# Shaping a nanobody against a CopG family regulator

The site on this gammaproteobacterial CopG family transcriptional regulator posed a problem of mixed chemistry. Its largely helical surface set leucines and tyrosines beside glutamates and an arginine, so a binder had to cover nonpolar groups while accommodating nearby charges.

Target sequence: MPNKTKVSFAVPTNLKNELQEHVIKDGYGLRGKSKWISEAVESLFEYNEFLELISYSDEMYGFDQIETAVLDYSLKHKLDKAVVEIRKEFPTLEGVKSRIMRTAVLQRILRS

Starting nanobody: EVQLVESGGGLVQAGGSLRLSCVASGINPRLNAMAWYRQPPGNERDWVATIFGKLLEYADSVKGRFTVSRDNAKNTLYLQMNSLEPEDTATYYCWDLSRSIWGQGTLVTVSS

Structure prediction before any mutation:
Amino acid sequence: MPNKTKVSFAVPTNLKNELQEHVIKDGYGLRGKSKWISEAVESLFEYNEFLELISYSDEMYGFDQIETAVLDYSLKHKLDKAVVEIRKEFPTLEGVKSRIMRTAVLQRILRS
Amino acid sequence: EVQLVESGGGLVQAGGSLRLSCVASGINPRLNAMAWYRQPPGNERDWVATIFGKLLEYADSVKGRFTVSRDNAKNTLYLQMNSLEPEDTATYYCWDLSRSIWGQGTLVTVSS
């Protein structure tokens, strides 16, 4: 049985609302949010220059909501490795995990 | 507050070209996470194209015919539309996801 883990990240209210609308629009149903987010994160990691995209996620206002996704262990491992590697390149960059998660959601919303 | 104003729509024959503009005005406008949508008469609003940092994505129906670009010095997003077809007839909107604002739209009519 594959292990799963919960990941939380800060989002503005408008991004949280758009996420919910797109989960429904894409036919994922009430329990499909984590799958939708997981796919977004996988897609982000396939983009060679995703570091540049991460820098744009902070242009939003009001990180007053918390969003949560359950990721399988293999994806969580990729996420943790990406965080470590980004911190090596940019040691003063804060909130790297949340930036990756927000950017993945944003990228998928903007494509649909 | 930021406002988006689209322009450049009009009547064009099939096979023709138009360039749409979306000008952002107000305090500290930014165009890093933007999309074009269109609403054909009597139909739902459809996604057309996205610009997110350097990432460009297009709906399948417009790939190879439409190009999104951005001029940050002018705070303007462009949609270059080539090889226009009657099915491209719609009101075109730009959307700033990070601020959750829409422009007012500009009408494109493609005649046979």

All structures and binding outcomes were computed by a predictive model, not measured. Each candidate carried nanobody replacements and was compared with the parent, the best design up to that point. Numbering ran sequentially along each chain, not by an antibody scheme.

## The loops around target Glu59 and Met60

The first candidate, p.Ser98Gly, removed a CDR3 side chain that rested against target Met60. It was predicted to bind worse. No reliable pose emerged, but glycine may have cost both contact and loop rigidity.

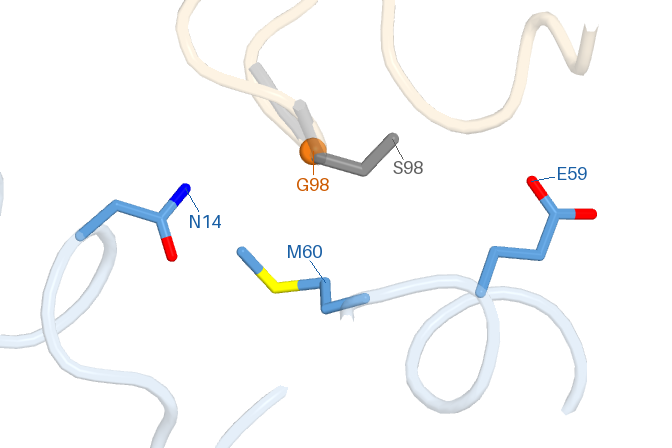
Replacement p.Ser98Gly, overlaid on the parent's pose near target Asn14, Glu59 and Met60, with old side chains gray, new ones orange and target residues blue. Here and below, any dashes link polar atoms that lie close in one sampled model; the text follows the consensus of the predictions, so the two can differ.

Next, p.Thr50Lys, p.Ser98Tyr and p.Arg99Asn were combined. In CDR2, Thr50 had packed against target Leu110 and hydrogen-bonded to its backbone; in CDR3, Ser98 had met target Met60, and Arg99 had grazed target Asn14 and Tyr61. The candidate ranked lower. Its pose was uncertain, and no single replacement could be blamed.

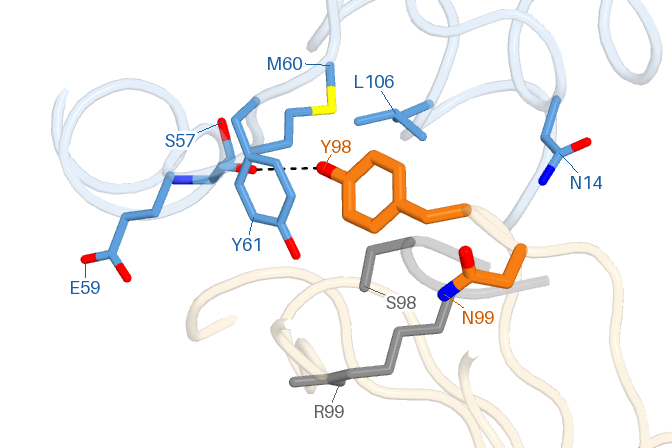
Replacements p.Ser98Tyr and p.Arg99Asn near target Asn14, Met60 and Tyr61.

Another candidate joined p.Asn32Ile, p.Lys54Arg and p.Ser100Arg. Asn32 in CDR1 had touched target Tyr56 and hydrogen-bonded to target Glu59, while Lys54 in CDR2 and Ser100 in CDR3 had contacted target Glu52 and Asn14, respectively. The calculation disfavored the set and gave no dependable pose. Isoleucine could not have kept the side-chain hydrogen bond, one possible cause among several.

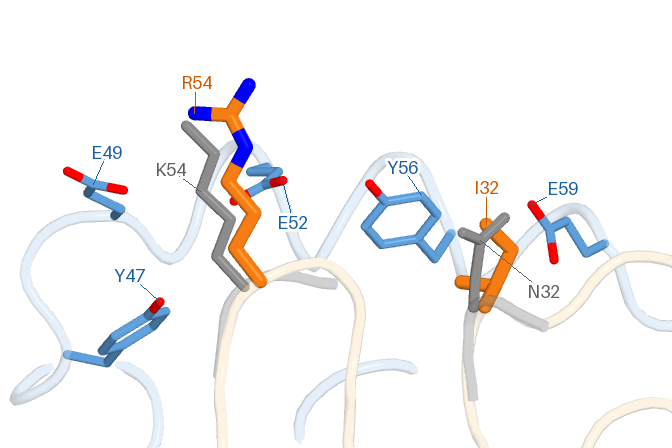
Replacements p.Asn32Ile and p.Lys54Arg, overlaid on the parent's pose near target Glu52, Tyr56 and Glu59.

Tested alone, p.Asn32Lys put a positive charge in place of the amide bonded to target Glu59. Predicted affinity decreased. The binder could not be placed with confidence; perhaps the short amide fitted where a long lysine did not, despite the opposite charge nearby.

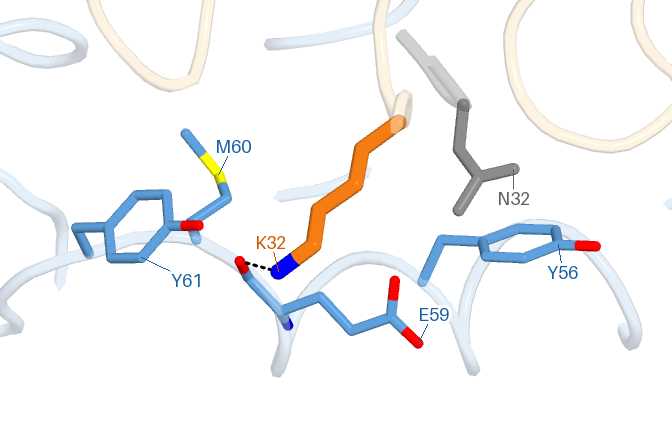
Replacement p.Asn32Lys beside target Tyr56 and Glu59.

## CDR2 and the flanking contacts

Replacement p.Gly53Trp added a large ring where CDR2 had only brushed target Glu52, Leu53 and Tyr56. It was predicted to weaken binding. The pose was unresolved, leaving crowding as a plausible explanation.

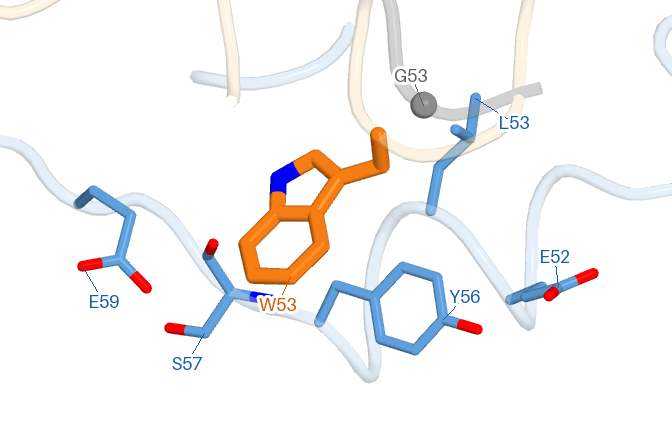
Replacement p.Gly53Trp near target Glu52, Leu53 and Tyr56.

The next candidate combined p.Thr50Ile, p.Glu57Asp and p.Ser98Leu. The original residues had supplied, respectively, the hydrogen bond to the backbone of target Leu110, a CDR2 salt bridge to target Arg111 and the contact with target Met60. This candidate was predicted to bind better and became the parent. Ile50 packed against target Leu110 and Arg111 without the hydrogen bond, Asp57 kept the bridge, and Leu98 reached target Glu59, Met60 and Leu106. Broader nonpolar contact probably helped, although the individual contributions were not separated.

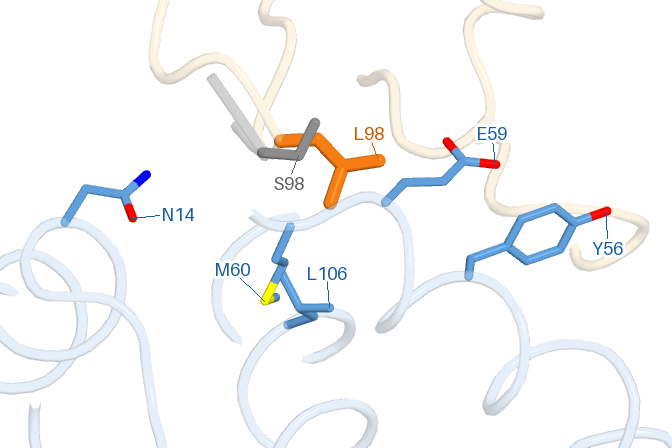
Replacement p.Ser98Leu among target Glu59, Met60 and Leu106.

In CDR1, p.Arg30Tyr replaced an arginine that formed a salt bridge with target Glu59. Predicted affinity was essentially unchanged, and the parent was kept. Tyr30 scarcely reached the glutamate, while the backbone of binder Leu98 gained a hydrogen bond to target Asn14. The bridge seemed dispensable, or its loss was offset.

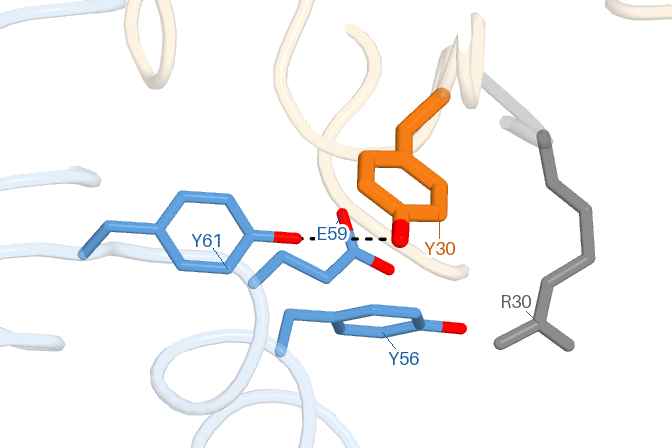
Replacement p.Arg30Tyr near target Tyr56, Glu59 and Tyr61.

Replacement p.Leu98Lys charged the side chain lying against target Glu59, Met60 and Leu106. It ranked lower. Lys98 formed a salt bridge with target Glu59 and hydrogen bonds to target Asn14 and the Tyr56 backbone, but no longer touched Leu106. Because polar groups must shed water to pair, these bonds may not have repaid the lost nonpolar packing.

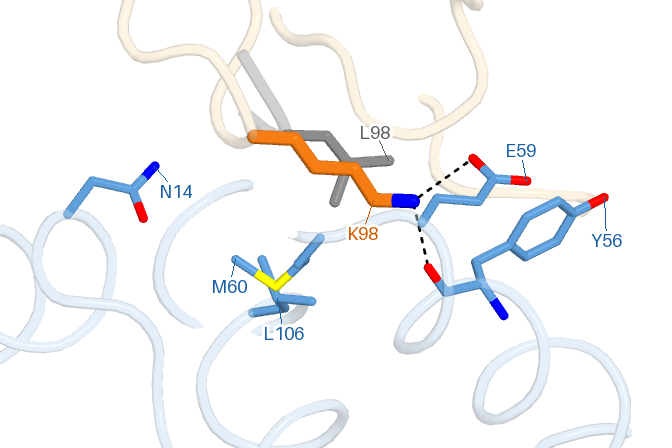
Replacement p.Leu98Lys near target Tyr56, Glu59, Met60 and Leu106.

## The surface from target Tyr47 to Leu110

Replacements p.Ala33Leu, p.Ala35Ile and p.Trp95Asn were made together. Both CDR1 alanines had lain at the fringe of target Leu110, and Trp95 in CDR3 had covered target Glu18, Ile109 and Leu110. Predicted affinity fell sharply, with no trustworthy pose. Losing the broad ring, crowding the alanine sites, or both could have been responsible.

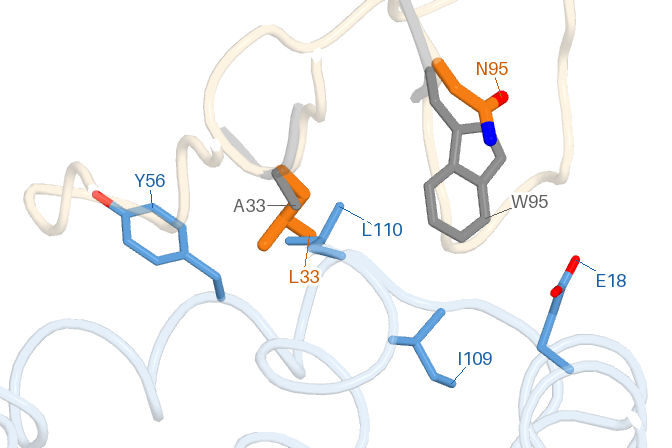
Replacements p.Trp95Asn and p.Ala33Leu, overlaid on the parent's pose near target Glu18, Ile109 and Leu110.

In CDR2, p.Leu55Lys altered a residue that packed against target Tyr47 and Leu53 and hydrogen-bonded to that tyrosine through its backbone. The calculation strongly disfavored it and settled on no clear pose. A positive charge probably suited this nonpolar patch poorly, particularly with target Arg111 nearby.

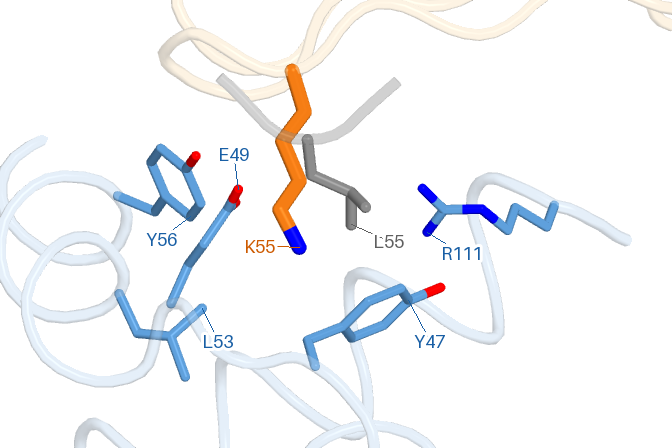
Replacement p.Leu55Lys near target Tyr47, Leu53 and Arg111.

Replacement p.Lys54Arg was then tried alone, at a residue whose backbone hydrogen-bonded to target Glu52. It ranked about level with the parent and was not adopted. Arg54 kept that bond and added a salt bridge to the same glutamate, which may have been too exposed to water to matter.

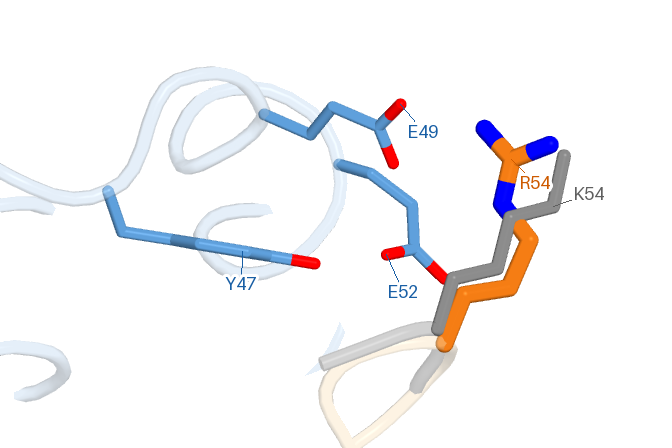
Replacement p.Lys54Arg near target Glu49 and Glu52.

Replacement p.Ile50Gly removed the side chain packed against target Leu110 and Arg111. It was predicted to strengthen binding greatly and was carried forward. Gly50 hardly touched target Leu110, but the binder's framework Trp47 now packed against it. Binder Trp95 lost its contact with that leucine, and binder Tyr37 its contact with target Ser112. The vacated space may have let the target helix settle more comfortably against the framework.

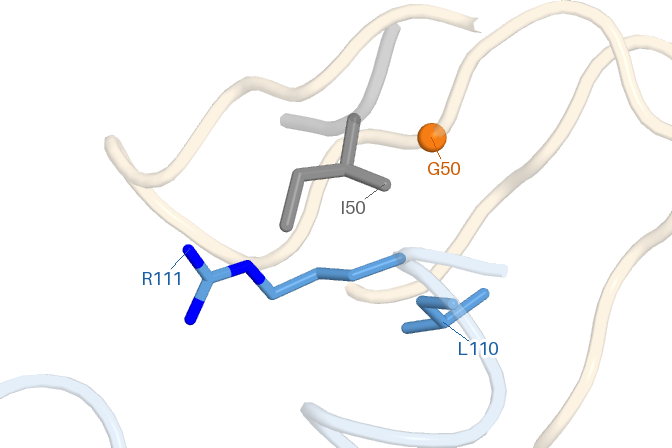
Replacement p.Ile50Gly beside target Leu110 and Arg111.

The following candidate combined p.Phe52Ile, p.Lys54Arg and p.Leu55His in CDR2. Phe52 had spanned target Leu53, Tyr56, Thr103, Leu106, Gln107 and Leu110; Lys54 had touched target Glu52, and Leu55 target Tyr47 and Arg111. It was predicted to bind worse. The pose shifted: Ile52 lost target Tyr56 and Thr103 while gaining Ser57, Arg54 bridged to target Glu59, and His55 hydrogen-bonded to target Tyr47 and Glu52. Binder Asn32 also left target Tyr56. The new polar bonds apparently did not compensate for the rearranged packing.

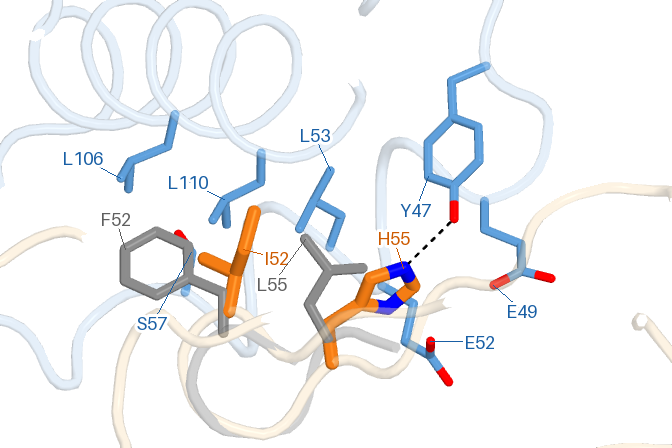
Replacements p.Phe52Ile and p.Leu55His, with the parent overlaid on the new pose, near target Tyr47, Glu52, Leu53 and Leu110.

On its own, p.Phe52Met exchanged that widely contacting ring for a flexible nonpolar chain. Predicted affinity held about steady, so the parent stayed. Met52 retained all the ring's partners except target Thr103, and binder Ser100 gained a hydrogen bond to target Asn14. Nonpolar reach seemed to matter more here than aromaticity.

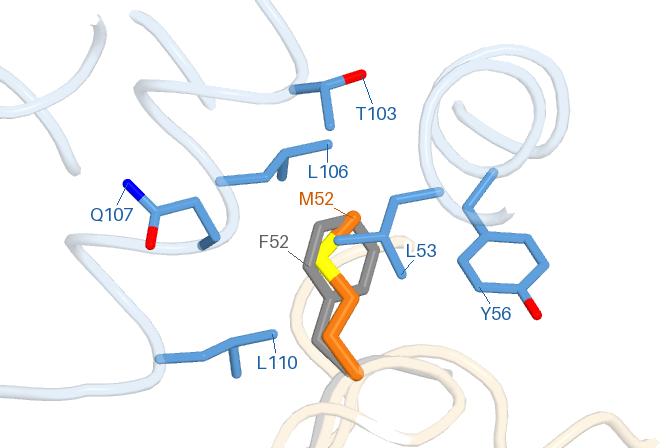
Replacement p.Phe52Met among target Leu53, Tyr56, Leu106 and Leu110.

## Target Asn14, Tyr56 and the central patch

Replacement p.Ser100Thr added a methyl group to the CDR3 residue touching target Asn14. It was predicted to bind far worse. Thr100 kept the contact, but the backbone hydrogen bond from binder Leu97 to that asparagine disappeared. So small a change did not readily explain so large a penalty.

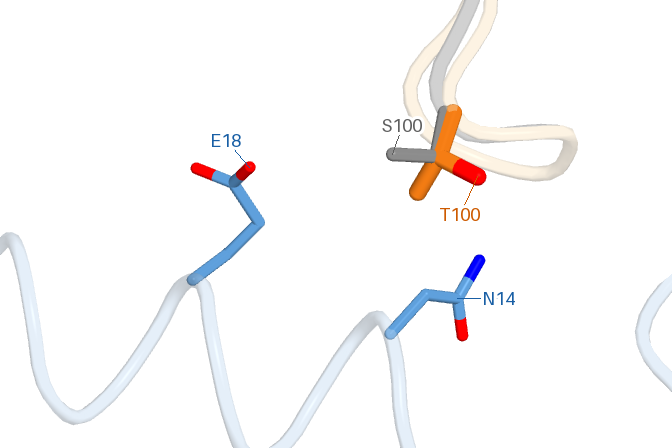
Replacement p.Ser100Thr near target Asn14 and Glu18.

Replacement p.Gly53Asp introduced a short acidic side chain where glycine had skimmed target Leu53 and Tyr56. Predicted affinity increased, making this the new parent. Asp53 packed against both residues and hydrogen-bonded to the tyrosine, although binder Asn32 and Leu97 lost their hydrogen bonds to target Glu59 and Asn14, respectively. Unlike tryptophan, aspartate was presumably small enough to fit while offering the tyrosine a polar partner.

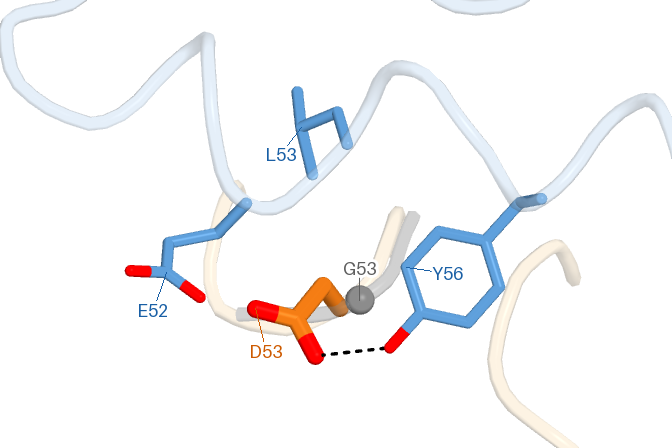
Replacement p.Gly53Asp beside target Leu53 and Tyr56.

Replacements p.Arg30Asn, p.Gly50Lys and p.Phe52Tyr altered, respectively, the salt bridge to target Glu59, the space beside target Leu110 and the ring in the central nonpolar patch. The candidate ranked far lower and lacked a credible pose. Refilling that space with a charge or burying a hydroxyl could have been costly, but neither was tested alone.

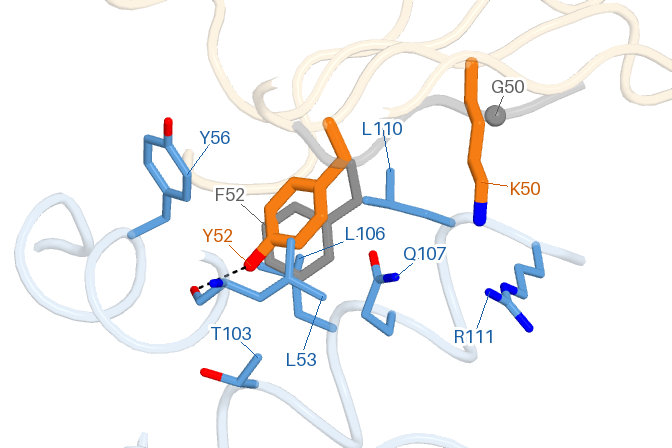
Replacements p.Phe52Tyr and p.Gly50Lys near target Leu53, Leu106, Leu110 and Arg111.

## What the predictions favored

The best design carried p.Thr50Gly, p.Gly53Asp, p.Glu57Asp and p.Ser98Leu relative to the start. It was predicted to bind far better, with a confidently modelled interface.

Final nanobody: EVQLVESGGGLVQAGGSLRLSCVASGINPRLNAMAWYRQPPGNERDWVAGIFDKLLDYADSVKGRFTVSRDNAKNTLYLQMNSLEPEDTATYYCWDLLRSIWGQGTLVTVSS

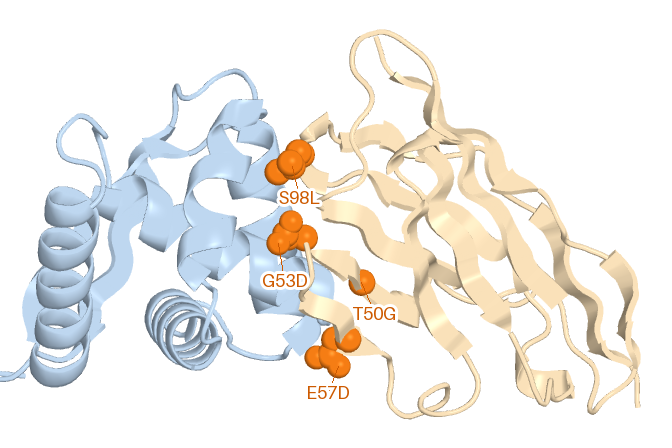
The final complex, with the target pale blue, the binder pale orange and side chains differing from the start as orange spheres.

The predictions favored nonpolar coverage of target Leu53, Leu106, Ile109 and Leu110. Binder Trp47, Phe52, Trp95 and Leu97 provided it, with methionine an acceptable alternative at 52. Leucine was preferred to lysine at binder position 55, against target Tyr47, and at 98, against target Met60 and Leu106. Glycine at 50 appeared to leave useful room for target Leu110.

Around this center, the calculation preferred short polar side chains on the binder: Asp53 for target Tyr56, Asn32 beside the same ring, and Ser100 at target Asn14. Binder Asp57 paired with target Arg111, and binder Arg30 and Arg99 with target Glu59, although no single replacement showed a salt bridge to be essential.

The changes to avoid, by these predictions, were lysine at binder positions 32, 55 or 98, tryptophan at 53, glycine at 98, threonine at 100 and, most likely, renewed bulk at 50. A close fit appeared to serve this target better than additional charge pairs.